A lone phenylalanine, set on a strand among isoleucines, is the only aromatic residue at the site considered here on a DUF503 domain-containing protein from Atribacterota. Beside it lies a helical surface rich in charged side chains. The binder is a nanobody, and both its complexes with the target and the binding outcomes drawn from them are computed, not measured.

The target sequence is: MRIGAGQVLLSIPESFSLKDKRRIMNSIKQRLKNRFNLSVIEINPDIAWNQGLIGFACVGEDEMTVKHMIDQIGRFMEDDGRYEIIQFNIQIY

The starting nanobody is: QLQLVESGGGLVQAGGSMRLSCAASRNIINLDMGWHRQAPGKQRELVAKIEGTTLTYADSVKGRFTISRDNTKNTVYLQMNSLKVEDTAVYYCAARVPYITKLYWGQGTQVTVSS

Backbone model:
Amino acid sequence: MRIGAGQVLLSIPESFSLKDKRRIMNSIKQRLKNRFNLSVIEINPDIAWNQGLIGFACVGEDEMTVKHMIDQIGRFMEDDGRYEIIQFNIQIY
Amino acid sequence: QLQLVESGGGLVQAGGSMRLSCAASRNIINLDMGWHRQAPGKQRELVAKIEGTTLTYADSVKGRFTISRDNTKNTVYLQMNSLKVEDTAVYYCAARVPYITKLYWGQGTQVTVSS
Repeated sequence: MRIGAGQVLLSIPESFSLKDKRRIMNSIKQRLKNRFNLSVIEINPDIAWNQGLIGFACVGEDEMTVKHMIDQIGRFMEDDGRYEIIQFNIQIY
Repeated sequence: QLQLVESGGGLVQAGGSMRLSCAASRNIINLDMGWHRQAPGKQRELVAKIEGTTLTYADSVKGRFTISRDNTKNTVYLQMNSLKVEDTAVYYCAARVPYITKLYWGQGTQVTVSS
């Protein structure tokens, strides 16, 4: 059993307030939860209103399974036009 | 959306040199960057890539081509020396977010090496 953990820094150019960011970030989290079996949170919600930081964790039978899930998560996120991925930092335990 | 724009291609005589540039629409410091090429009637092949501090070259270009990046200009370069007719191809800039297999491609720039 292996655990994949990720931190994803997002640029959200159409966010102009903390309310806008909160709405967009909640939508991103819900879409991830709907598509994938993972735990997901927003990290440091007080960072710039045009940026967001997502933390997630997933479990797989082995490292290759976890890497595949992470690739699928990354590709799904890249298909969303509301933001751009600035950093996609992964650790596998 | 990441956009990549290649420039610097053209016609060059065998034995000559040429430098290609690839301008990115965003900061590239956290991206894997590379150059691929596609000769007429052939499959697209890796020429060179930068992944962090690791450089990789195709055997056919080792010692002749040098990939580099300037993160302050969001630009990747391919210095091509001792060019051969066999280097004639469309050269494509490529980028990806590490851990994600999707590649982003530029439009390509033609390099033609005449004897």

Numbering is sequential along each chain and follows no antibody scheme. In the binder's CDR3, V97, Y99 and I100 gather around that phenylalanine, target F88. Binder T101 hydrogen-bonds to target D71 and R75, K102 pairs with target D79, and Y104 hydrogen-bonds to target E78. From CDR1, R26 reaches target E84, I85 and I86. Each step makes a replacement in the current lead, the best binder so far.

What is modeled first is T101I, and it appears to impair binding severely. Isoleucine keeps the branched shape of threonine but cannot reproduce its side-chain hydrogen bonds to target D71 and R75. No reliable pose emerges, which suggests that the hydroxyl matters between these charges.

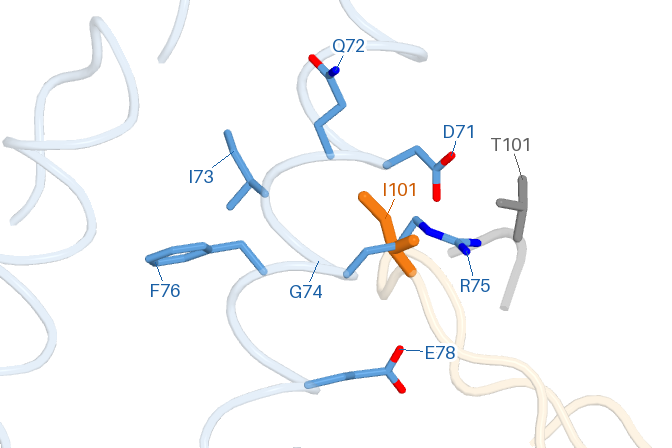
T101I laid onto the earlier pose near target D71 and R75, with the old side chain gray, the new one orange and target residues blue. Dashes in these pictures mark polar contacts in a single prediction; the text counts only contacts that most of the models share.

If N30L is engineered into CDR1, the target is predicted to find the binder a looser partner. The asparagine only grazes target I86 and Q87, and the leucine grazes N89, but the pose shifts. CDR3 gains contacts with target I70, E78 and I85, which apparently fail to offset the loss of the R26 bonds to E84 and I85 and of I100 packing against R75.

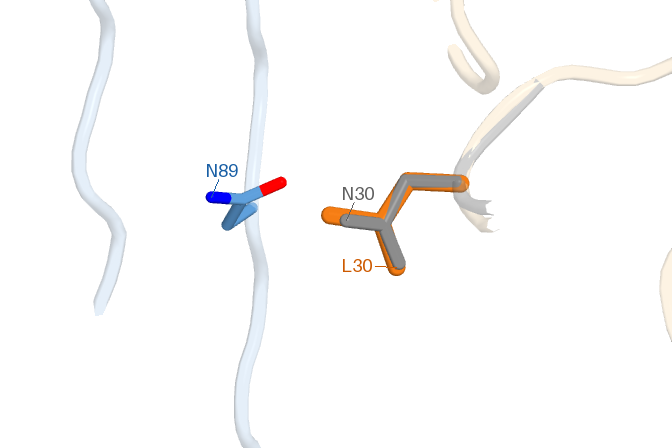
N30L near target N89, with the old binder laid onto the new pose.

Taken on its own, K102I appears to disfavor predicted binding strongly. The salt bridge to target D79 is removed, and the binder can no longer be placed with confidence. A hydrocarbon side chain is probably a poor match for this acidic patch.

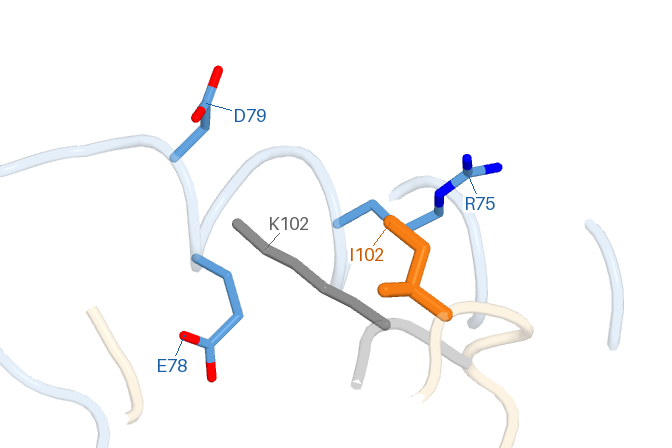
K102I with target R75, E78 and D79.

The next step models R26E, which appears to impair binding. Arginine forms a salt bridge with target E84 and hydrogen bonds to the backbone of I85 and I86, whereas glutamate, plausibly repelled by E84, holds no steady contact. The pose shifts, adding contacts with target I70, Q87 and N89 but costing T101 its hydrogen bonds to D71.

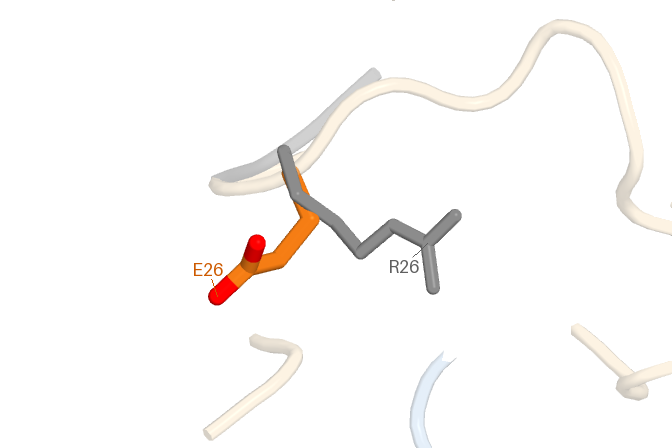
R26E, with the old binder laid onto the new pose and no target residue near enough to draw.

With I100S, the binder is expected to become a far looser partner. Isoleucine nestles against target G74, R75, E78 and F88, where the absence of a glycine side chain presumably leaves a hollow. Serine is likely too small and polar to fill it, and the model finds no convincing arrangement.

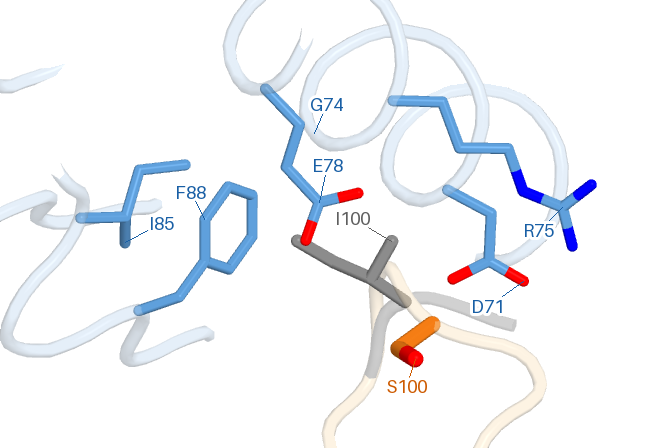
I100S with target G74, R75, E78 and F88.

By itself, P98L appears to disfavor modeled binding sharply. The proline merely brushes target F88, so direct contacts do not explain why the pose becomes uncertain. Its ring may instead hold CDR3 in a suitable shape.

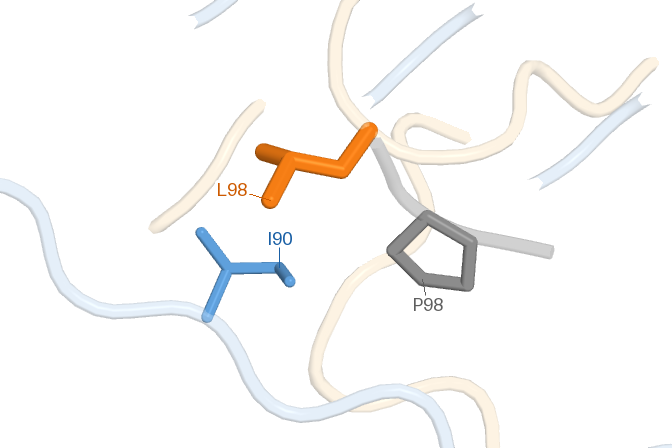
P98L with target I90.

What is modeled in this case is R26M, and it appears to impair binding greatly. Methionine is long and flexible but offers neither a charge for target E84 nor side-chain donors for the neighboring backbone. No dependable pose results, suggesting that the starting design leans on these polar contacts.

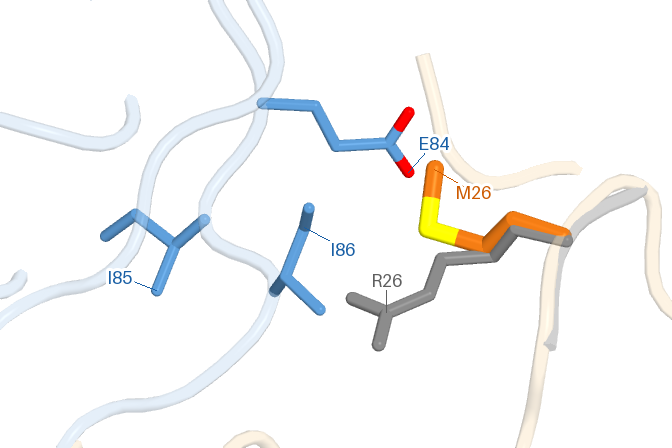
R26M laid onto the earlier pose, with target E84, I85 and I86.

If V97H is introduced, the target is predicted to find a tighter partner, and this variant becomes the current lead. Valine touches only target F88, while histidine keeps that contact, rests against I85 and hydrogen-bonds to its backbone. Elsewhere, binder Y99 exchanges target F88 for K67, and K102 loses its salt bridge to D79. The new attachment to the strand seems to outweigh those losses.

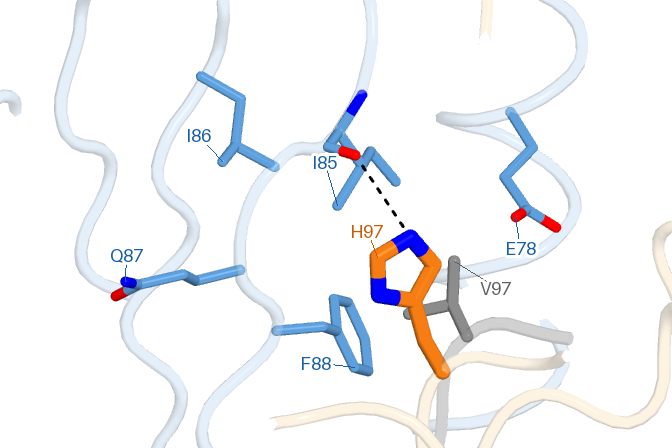
V97H with target E78, I85 and F88.

Added to this lead, I100L appears to disfavor predicted binding strongly. Leucine retains target G74 and F88 and reaches I70, but gives up R75 and E78, and binder H97 loses its hydrogen bond to I85. Since the two side chains are isomers, shape is the likely cause.

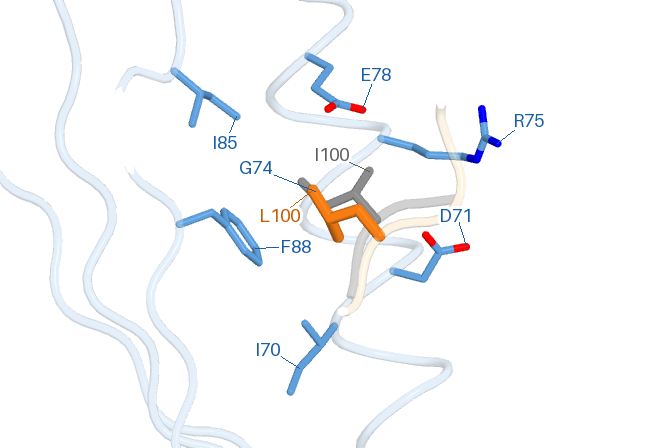
I100L with target I70, G74, R75, E78 and F88.

When Y99F is modeled, it appears to leave binding essentially unaffected. Either ring lies against target K67 and I90, so the hydroxyl seems dispensable. The current lead keeps its tyrosine.

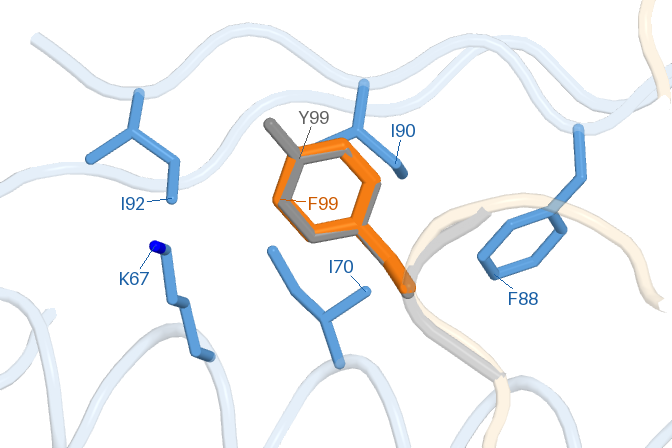
Y99F with target K67, I70 and I90.

K102H is expected to make the binder a much looser partner. The lysine now only skims target E78, so its contacts hardly account for the lack of a credible pose with histidine. A shorter, mostly neutral side chain may forfeit a longer-range attraction to target E78 and D79.

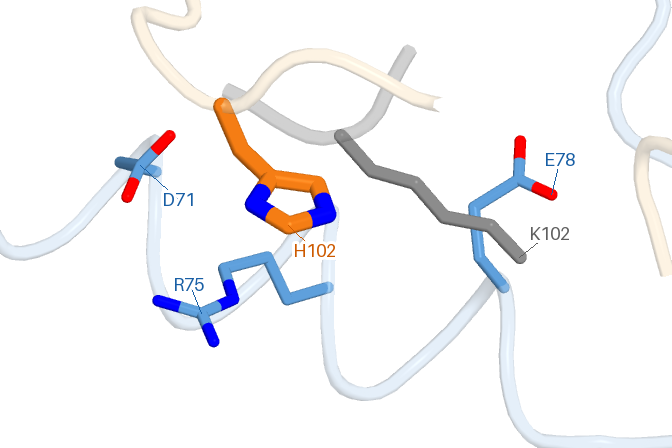
K102H with target D71, R75 and E78.

Taken alone, T101Y appears to disfavor computed binding heavily. Threonine fits closely against target D71 while bonding to it and to R75, and the tyrosine variant has no trustworthy pose. A hydroxyl is still present, but on a ring that is probably too bulky and carries it too far out.

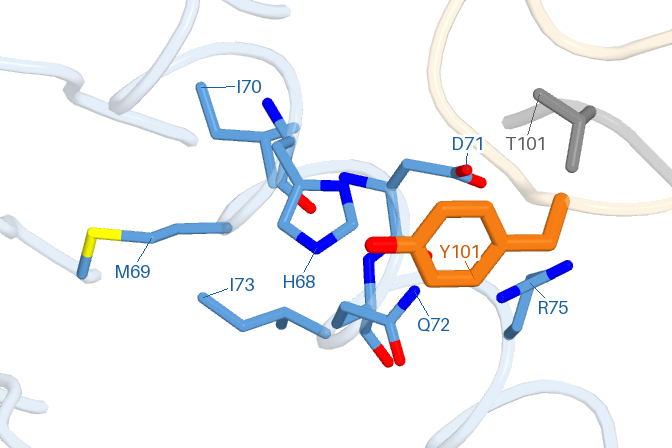
T101Y laid onto the earlier pose, with target H68, D71 and R75.

R26M is modeled again, now alongside H97, and appears to leave binding about the same. Methionine still leans on target E84, although the salt bridge and the hydrogen bond to I85 are gone. The contrast with the earlier result suggests that H97, by holding the same strand, makes the arginine less necessary. R26 nevertheless stays in the lead.

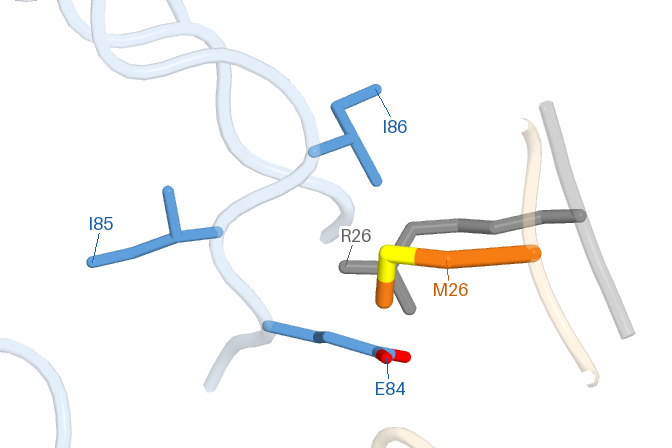
R26M with target E84, I85 and I86.

If Y99M is engineered in, the predicted result is a looser partner. Methionine meets target K67 and I90 just as tyrosine does, so the contacts leave the decline unexplained. A rigid, flat ring may cover this surface better than a flexible chain.

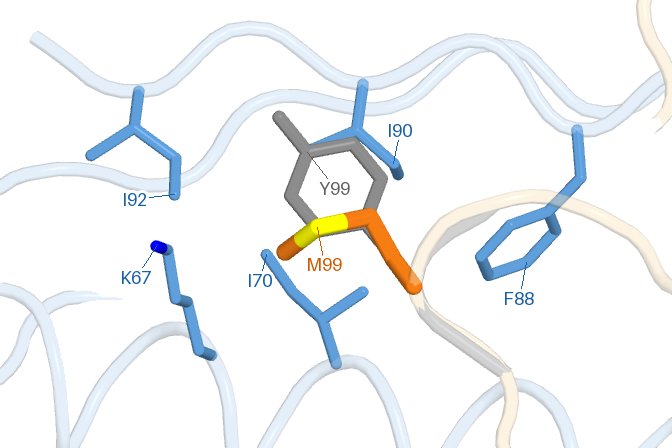
Y99M with target K67, I70 and I90.

On its own, K102R appears to favor predicted binding, and it joins V97H in the current lead. Where lysine scarcely reaches target E78, arginine lies against it and forms salt bridges with both E78 and D79. Binder R26 also regains its hydrogen bond to the I86 backbone. The broad guanidinium group approaches the like charge of target R75, a cost that the acidic pair seemingly repays.

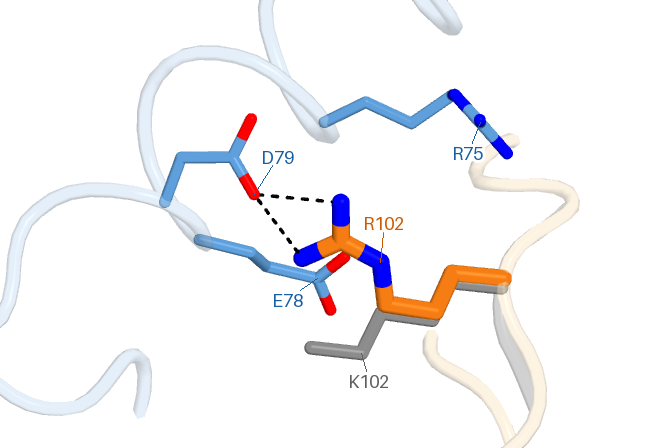
K102R with target R75, E78 and D79.

What is modeled next is Y99L, and it appears to impair binding severely. Tyrosine spans target K67 and I90, while leucine yields no well-defined complex. Together with the methionine result, this implies that hydrophobicity alone does not substitute for the ring.

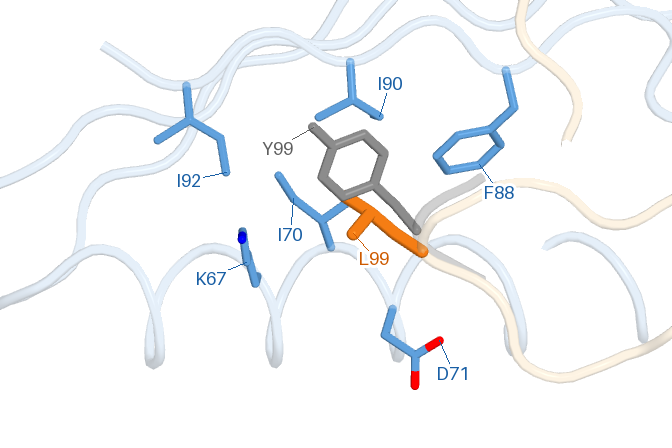
Y99L with target K67, F88 and I90.

Given R102Y, the target is expected to find the binder a far looser partner. Tyrosine cannot form the salt bridges to target E78 and D79, and the binder's placement becomes unreliable. As with isoleucine and histidine here, the missing positive charge is the simplest explanation.

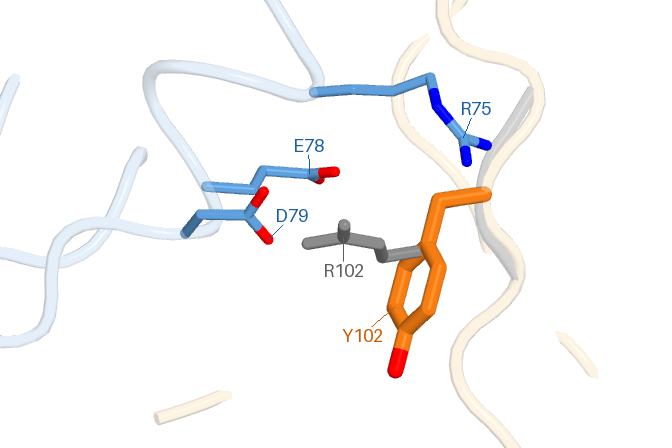
R102Y laid onto the earlier pose, with target R75, E78 and D79.

In isolation, H97I appears to disfavor modeled binding. Isoleucine contacts target E78, I85 and F88, but its side chain cannot hydrogen-bond to the I85 backbone. Binder Y99 moves from target K67 back to F88, and binder Q1 loses a backbone hydrogen bond to E84. The advantage of histidine thus seems to lie in polar bonding more than in added bulk.

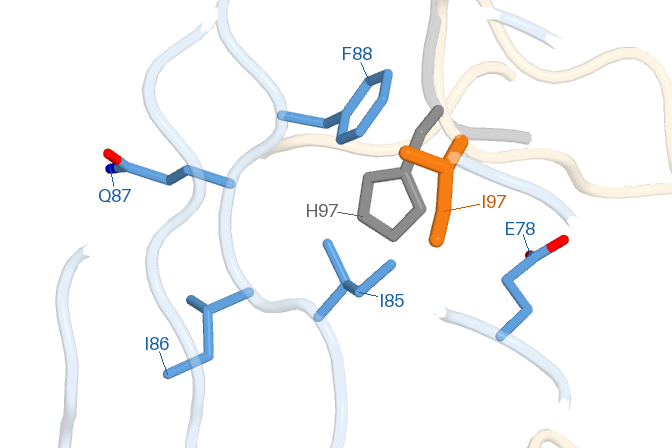
H97I with target E78, I85 and F88.

Modeled in the presence of R102, Y99F appears to leave binding much as it is. The ring keeps target K67 and I90, while binder R26 trades its hydrogen bond to I86 for packing against E84. The hydroxyl again seems to add little, and the lead is unchanged.

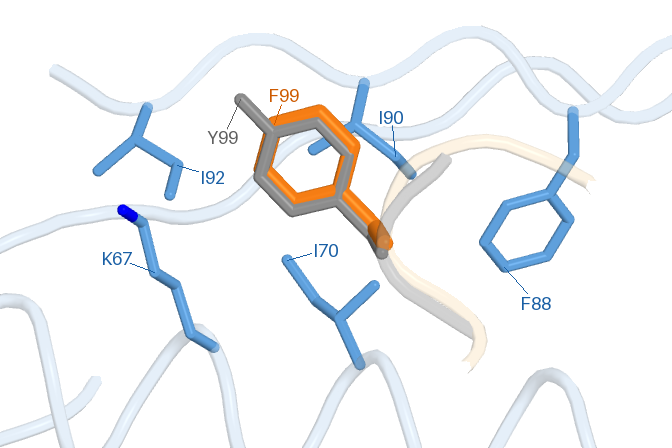
Y99F with target K67, F88 and I90.

The best design overall is V97H+K102R, which has a confidently modeled interface and is predicted to bind far better than the starting nanobody.

Its sequence is: QLQLVESGGGLVQAGGSMRLSCAASRNIINLDMGWHRQAPGKQRELVAKIEGTTLTYADSVKGRFTISRDNTKNTVYLQMNSLKVEDTAVYYCAARHPYITRLYWGQGTQVTVSS

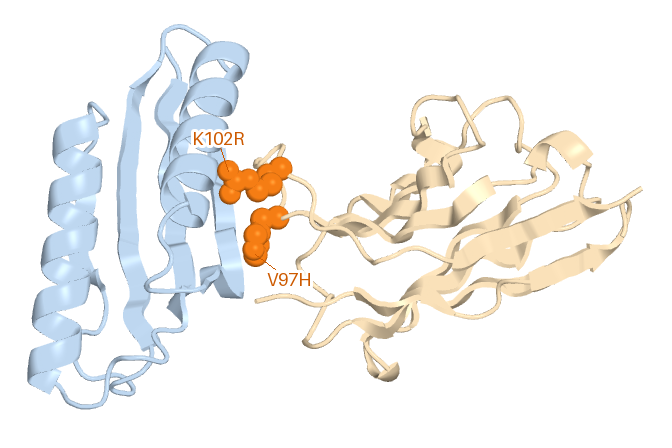
The final complex, with the target pale blue, the binder pale orange and the side chains from V97H+K102R as orange spheres.

The predictions favor a binder whose CDR3 engages both the strand and the helical surface. Along the strand, they prefer histidine at 97, which touches target F88 while bonding to the I85 backbone, and an aromatic ring at 99, either tyrosine or phenylalanine, reaching from target I90 to K67. Toward the helix, they favor isoleucine at 100 between target G74 and F88, a small hydroxyl-bearing threonine at 101 for D71 and R75, and a positive charge at 102, preferably arginine, for E78 and D79. Binder Y104 bonds to target E78, and the backbone of Q1 and L2 to E84, though these positions are untested. Arginine at 26 suits target E84, with methionine tolerated once H97 is present.

The models argue against an acid at binder position 26, aliphatic chains at 99, a smaller or differently branched residue at 100, hydrophobic or bulky residues at 101, and loss of the charge at 102. They also disfavor leucine in place of N30 or P98, even though both residues hardly touch the target.